The starting design is a nanobody of 124 residues that lays its three binding loops, the CDRs, against an mRNA interferase from Eubacteriales. Every structure and outcome here comes from a prediction model, and no binding is measured experimentally.

Target: MMEIKRGDIWMVDFGPPEDNEDHLQHSIRPVVIVSNNRANEHSMVLHAVPLTSKINKKRYMPTHVFINGFQAEGLDRHSIALCEQLCCVRYGDLMRQVGKVSTFQMLKITLGMQIQLGMVGKYNE

Starting nanobody: QVQLQESGGGLVQAGGSLRLSCAASGRNLSFFIFGWFRQAPGKEREFVAAILFASGTSYDADSVKGRFAISRDNAKNTVYLQMNSLKPEDTAVYYCAALEAFQNDDNSDDFDYWGQGTQVTVSS

The predicted pose of the binder on its target:
């Protein structure tokens, strides 16, 4: 049985690209696991934030967290964690672990999710 | 601009406790990550602990886990480091640092604001 930890980066198969909104060549995407480790140990459903390599340096959003690919273990390119796309992932859809984010990257992703969920300052309510 | 001022350092015997404070001024801190770092003579600066100011979510370095606890007081704009069960190897200058989470596009570990540091000395 695979061990899944918060902050791990996994490749996930999101299914066929018949509704191809993401403009990628395939439906397989990296995600950062963000559910807590007790839930990860006991549930067939995990929660994750997808990563994209479509980086726009002129675009700023408080829920988009830059991930330096050379500071994240196991990545070979820069990414953005899309905290507003927080989603469920089934355990059976996880293909392989490709890395993990740093402690500081995970803290920034956590704040981005809190902003998306209306838990922070002017985004509260 | 954020200004940081540490206090609470000093001399303590091994096994003792200290609480460091970091008073922050300047503006709303909701999007800030605060950290404590330390540097012993002749060594590189070492991460100790970090906290999301808005929520209180925190992380501790393995070397201090279970002995140190980072916390914050929203009303006072202050971050704390409670240091218990102190050891001589904890002797260092301790620095408070702050980072606004959404301004760093290429380096998540590069803190923008630093205090001047406070000396902690643990005698055997």
């Amino acid at each position: 049985m695979m061990e899944i930890k918060r902050g791990d980066i996994w490749m996930v198969d999101f299914g066929p690209p018949e509704d191809n909104e993401d403009h990628l060549q395939h439906s397989i995407r990296p995600v950062v696991i963000v559910s807590n480790n007790r839930a990860n140990e006991h549930s067939m459903v995990l929660h994750a934030v997808p990563l994209t390599s479509k980086i726009n340096k002129k675009r700023y959003m408080p829920t988009h967290v830059f991930i330096n690919g050379f500071q994240a273990e196991g990545l070979d390119r820069h990414s953005i964690a899309l905290c507003e796309q927080l989603c469920c992932v089934r355990y059976g859809d996880l293909m392989r672990q490709v890395g993990k984010v740093s402690t500081f990257q995970m803290l920034k992703i956590t704040l981005g999710m809190q902003i998306q969920l209306g838990m922070v300052g002017k985004y509260n309510e | 601009q954020v200004q940081l001022q540490e206090s609470g350092g000093g001399l303590v015997q091994a096994g003792g406790s200290l609480r460091l404070s970091c008073a922050a001024s300047g503006r709303n801190l909701s999007f800030f990550i605060f950290g404590w770092f330390r540097q012993a003579p002749g060594k590189e600066r070492e991460f100790v602990a970090a906290i999301l100011f808005a929520s209180g979510t925190s992380y501790d370095a393995d070397s201090v886990k279970g002995r140190f606890a980072i916390s914050r007081d929203n009303a006072k704009n202050t971050v704390y480091l409670q240091m218990n069960s102190l050891k001589p190897e904890d002797t260092a200058v301790y620095y408070c640092a702050a980072l606004e989470a959404f301004q760093n596009d290429d380096n998540s570990d590069d803190f923008d604001y630093w205090g001047q540091g406070t000396q902690v000395t643990v005698s055997s």

With each chain numbered sequentially, the nanobody's Ile33, Leu52 and Tyr59 cover a helical stretch of the target around Leu107. Its Phe31 and Phe102 meet the target's Ile115, and its Ser55 hydrogen-bonds to the target's Gln114. Each step makes replacements in the baseline, the best design so far.

What comes of isoleucine in place of Asp106 and tyrosine in place of Asp109? The score is essentially unchanged. Ile106 still rests against the target's Phe66 but loses a backbone hydrogen bond to Asn68, while Tyr109 leaves the target's Phe104 and only grazes Gln71. The starting design remains the baseline.

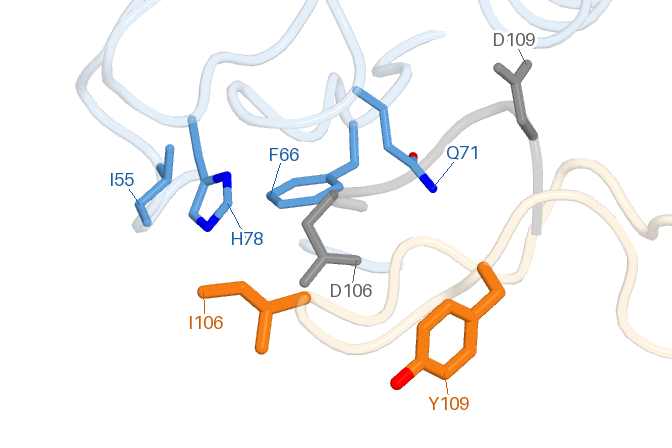
Ile106 and Tyr109 near the target's Phe66 and Gln71, with the old binder laid onto the new pose (old side chains gray, new ones orange, target residues blue). Only one of the repeated predictions is pictured each time, with dashes for its possible hydrogen bonds; the text follows the consensus of the predictions, so the two can differ.

How does CDR2 take arginine in place of Leu52 and isoleucine in place of Tyr59? The pair is predicted to destabilize the complex, and no reliable pose emerges. Leu52 normally lies against the target's Leu107, Thr110 and Leu111, a largely nonpolar patch that plausibly resists a charge. Losing Tyr59's hydrogen bond to the target's Arg6 could also matter.

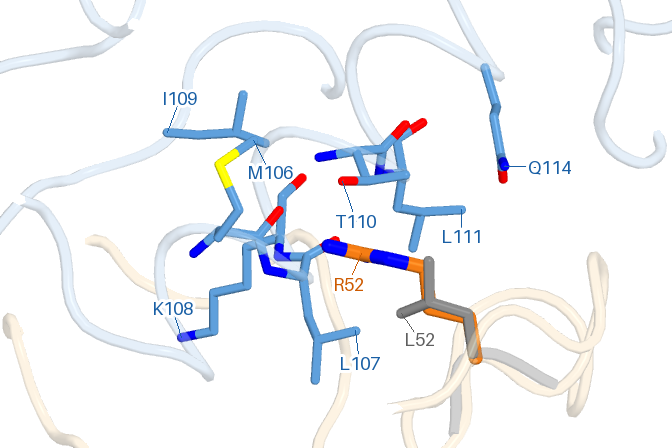
Arg52 near the target's Leu107, Thr110 and Leu111, with the variant laid onto the earlier design's pose.

What about valine in place of Ile33 and aspartate in place of Asn104? This variant is inferior by the score, and its placement is uncertain. Valine may be too short to reach the target's Leu107 and Lys108 as Ile33 does. Asn104 only brushes the target, but its replacement cannot be cleared.

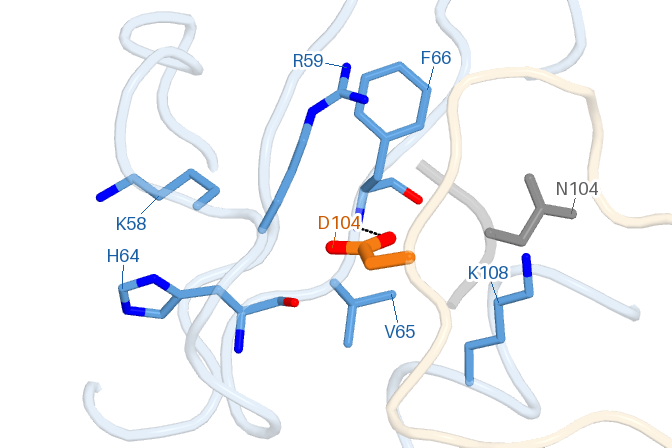
Asp104 with the target's Phe66 and Lys108.

Where do isoleucine in place of Ser30 and arginine in place of Ala101 lead? They lead to a design predicted to be less stable, which the model cannot dock with confidence. Both original residues are small and lightly touch the target's Leu111, so bulkier ones may not fit.

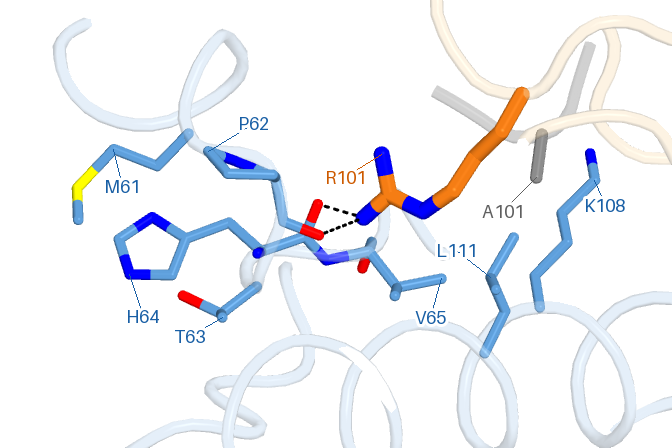
Arg101 with the target's Pro62, Lys108 and Leu111.

How do valine in place of Ser30 and leucine in place of Asp109 fare? The result is inferior by the score, with no trustworthy pose. Position 109 has already accepted tyrosine without a net cost, which casts tentative suspicion on the branched side chain at position 30.

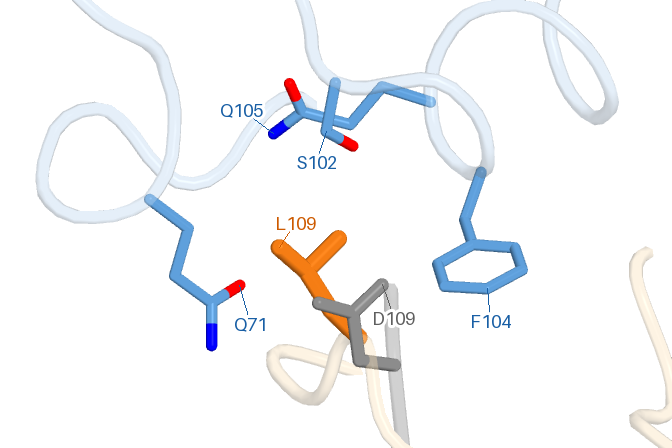
Leu109 near the target's Phe104 and Gln105.

What happens with asparagine in place of Leu52 and threonine in place of Ser55? Together they are predicted to destabilize the complex, leaving its geometry unresolved. A polar amide probably suits the target's Leu107 and Leu111 poorly, and threonine's extra methyl might disturb the hydrogen bond to Gln114.

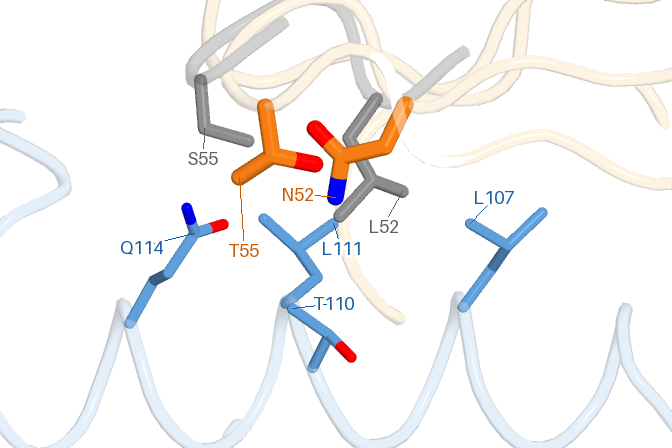
Asn52 and Thr55 beside the target's Leu107, Leu111 and Gln114.

And glutamate in place of Ala101, with threonine in place of Asn107? By the score, this falls below the baseline, again without a dependable pose. Variants with either charge at position 101 have now lost, which suggests that a long, charged side chain sits badly beside the target's Leu111. Neither was tested alone, however.

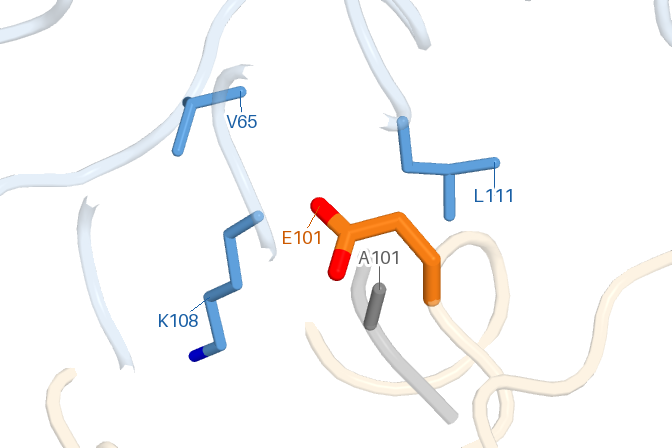
Glu101 with the target's Val65, Lys108 and Leu111.

What does CDR3 make of asparagine in place of Phe102 and glutamate in place of Asn104? The pair is predicted to stabilize the complex greatly, and it becomes the baseline. Phe102 offered nonpolar contact with the target's Pro62 and Ile115. Asn102 instead touches Leu111 and hydrogen-bonds to the backbones of Pro62 and Lys108, while its own backbone bonds to Tyr60. Glu104 also settles against the target's Tyr60, and the nanobody's Asp106 gains a salt bridge to Lys108. The loop seems to seat better with these polar links, though the two replacements share the credit.

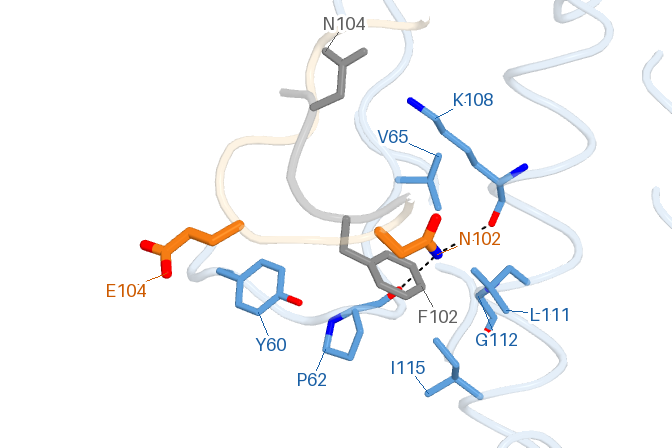
Asn102 and Glu104 among the target's Tyr60, Pro62, Lys108 and Leu111.

What follows from tyrosine in place of Phe31 and isoleucine in place of Leu52? This design is superior by the score and takes over as baseline. Tyr31 keeps the target's Ile115 and Val120 and trades Tyr123 for Pro62, while Ile52 covers the same patch as leucine. The pose shifts, bringing the nanobody's Ile33 onto Leu111 and its Tyr59 onto Phe104, although its Phe47 leaves Phe104 and Asn102 loses the bond to Pro62. Keeping the ring and the nonpolar side chain while adjusting their shapes may allow a closer fit.

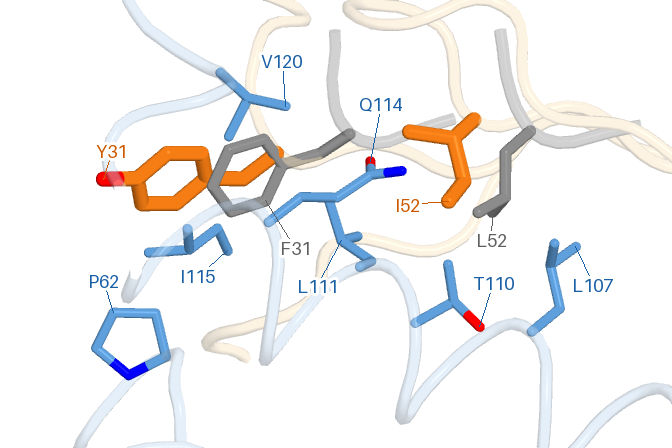
Tyr31 and Ile52 with the target's Pro62, Leu107, Leu111, Ile115 and Val120.

How does CDR1 respond to arginine in place of Asn28 and lysine in place of Tyr31? The combination is predicted to destabilize the complex severely. Position 28 makes no lasting contact either way. Lys31 gives up the ring's contacts with the target's Pro62, Ile115 and Val120 and sits near the positive charge of Lys122, and the pose moves. Lost packing and repulsion are the likely causes.

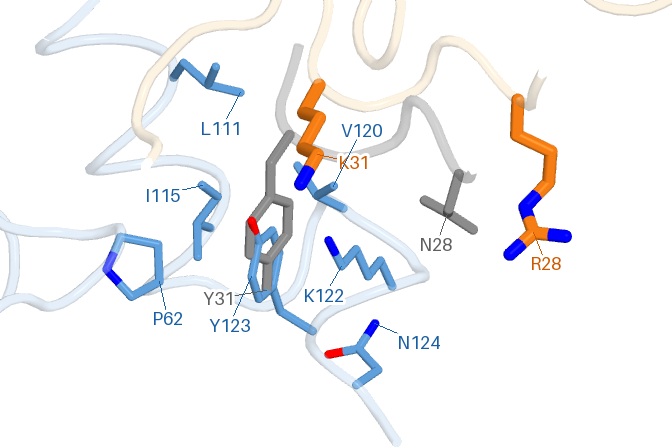
Lys31 and Arg28 with the target's Ile115, Val120 and Lys122.

What is the effect of isoleucine in place of Thr57 and alanine in place of Asp112? The variant is superior by the score, so both are carried forward. Ile57 exchanges a hydrogen bond to the target's Gln114 for light contact with Leu107, Thr110 and Gln114. Position 112 stays clear of the target, and the nanobody's Ser30 gains a hydrogen bond to the backbone of Val120. These modest changes do not clearly explain the gain.

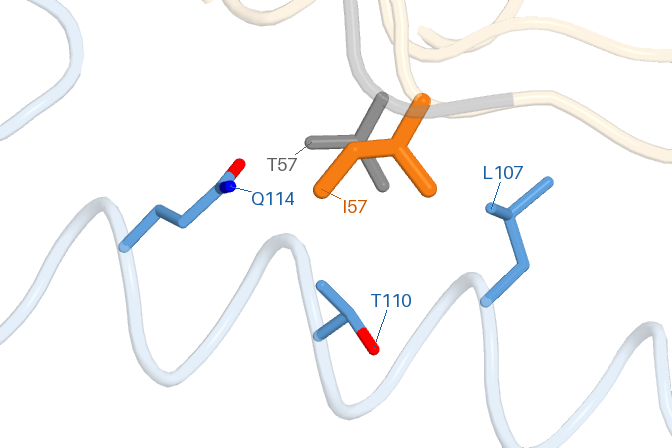
Ile57 near the target's Leu107, Thr110 and Gln114.

What do glycine in place of Ser108 and glutamate in place of Asp110 do? Predicted stability stays about level, and the baseline stands. Gly108 makes a new backbone hydrogen bond to the target's Lys108, the nanobody's Asp109 gains a salt bridge to that lysine, and Glu110 finds no steady partner. Exposed polar contacts often add little, since water competes for them.

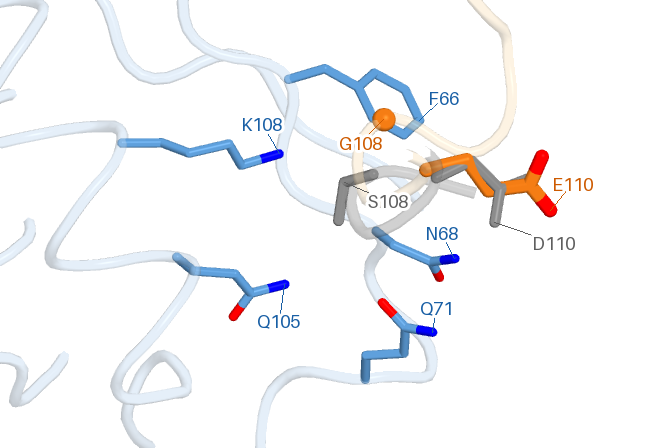
Gly108 and Glu110 with the target's Gln105 and Lys108.

How about valine in place of Ile33 and glutamate in place of Gln103? This one is far inferior by the score, and the model settles on no convincing pose. Ile33 by now touches the target's Leu107, Lys108 and Leu111, whereas Gln103 has no regular contact. Valine at 33 has appeared in two losing variants, making the missing carbon the stronger suspect.

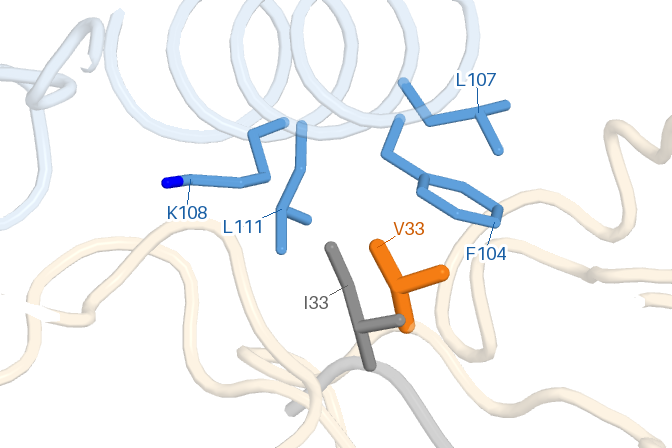
Val33 facing the target's Leu107, Lys108 and Leu111.

What results from valine in place of Leu99 and glutamate in place of Asp110? The score hardly moves, so neither is kept. Val99 loses the target's Lys108 and only skims Phe104, but the nanobody's Glu110 and Ile33 now reach Phe104, perhaps compensating. Ser30's bond to the target's Val120 disappears.

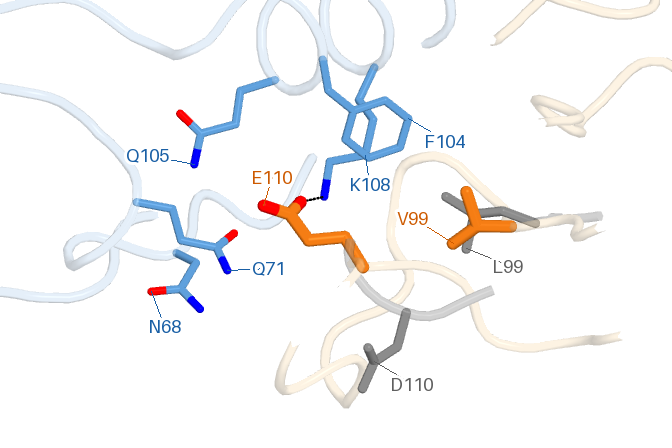
Val99 and Glu110 near the target's Phe104 and Lys108.

How do arginine in place of Ser30 and valine in place of Ala101 compare with the baseline? They are predicted to destabilize the complex. Arg30 still touches the target's Val120 but loses serine's hydrogen bond to its backbone. Val101 meets the target's Pro62 and Leu111 just as alanine does. Crowding at either position would fit the earlier results, though the contacts do not demonstrate it.

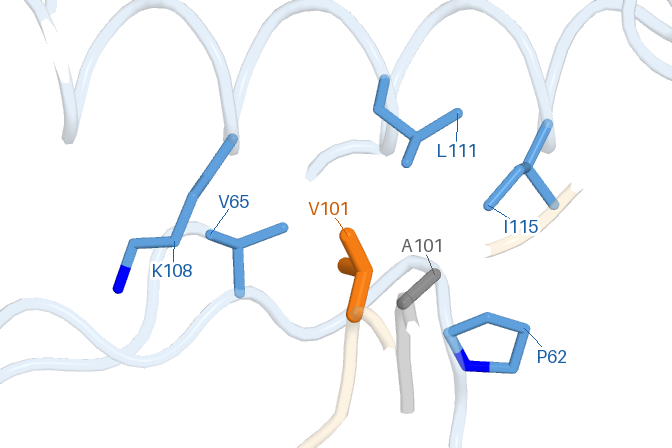
Val101 with the target's Pro62 and Leu111.

What happens given serine in place of Ala54 and glutamate in place of Gln103? The score is much the same, and the baseline stays. Ser54 swaps firm contact with the target's Val120 for glancing contact with Leu111, Gln114 and Val120, and Ser30's hydrogen bond lapses. Glu103 stays off the target. Its apparent harmlessness here points further toward Val33 as the cause of the earlier large loss.

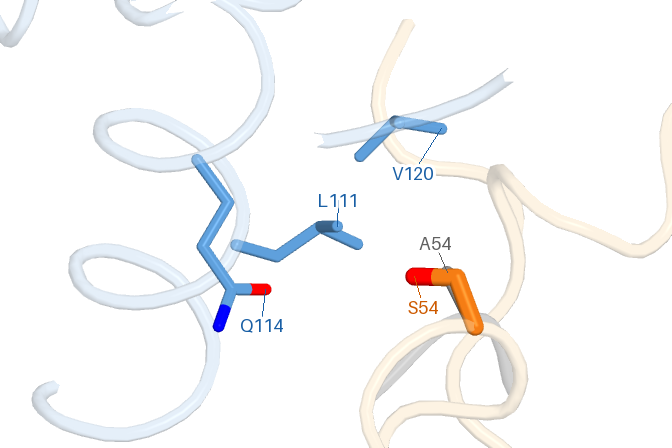
Ser54 near the target's Leu111, Gln114 and Val120.

The best design overall carries Tyr31, Ile52, Ile57, Asn102, Glu104 and Ala112. It is far superior to the start by the score, and its interface is modelled with confidence.

Final nanobody: QVQLQESGGGLVQAGGSLRLSCAASGRNLSYFIFGWFRQAPGKEREFVAAIIFASGISYDADSVKGRFAISRDNAKNTVYLQMNSLKPEDTAVYYCAALEANQEDDNSDDFAYWGQGTQVTVSS

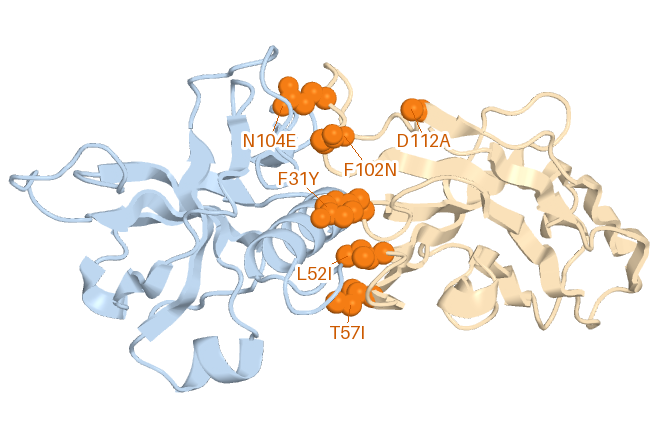
The final complex, with the target pale blue, the nanobody pale orange and side chains that differ from the start as orange spheres.

Because replacements come in pairs, what this target wants is an inference. The predictions favor nonpolar cover for its helical face around Leu107 and Leu111, supplied by the nanobody's Ile33 and Ile52. Its Phe104 is met by the nanobody's Tyr59, Leu99 and Phe111. They also favor an aromatic ring at nanobody position 31, against the target's Ile115 and Val120.

Around that core, the favored nanobody has Asn102 beside the target's loop from Tyr60 to Pro62, accompanied by Glu104. Its Ser55 bonds to the target's Gln114, and positions 30 and 101 stay small. The predictions argue against shortening Ile33, making position 52 polar or charged, enlarging Ser30 or Ala101, and putting a positive charge at position 31 near the target's Lys122.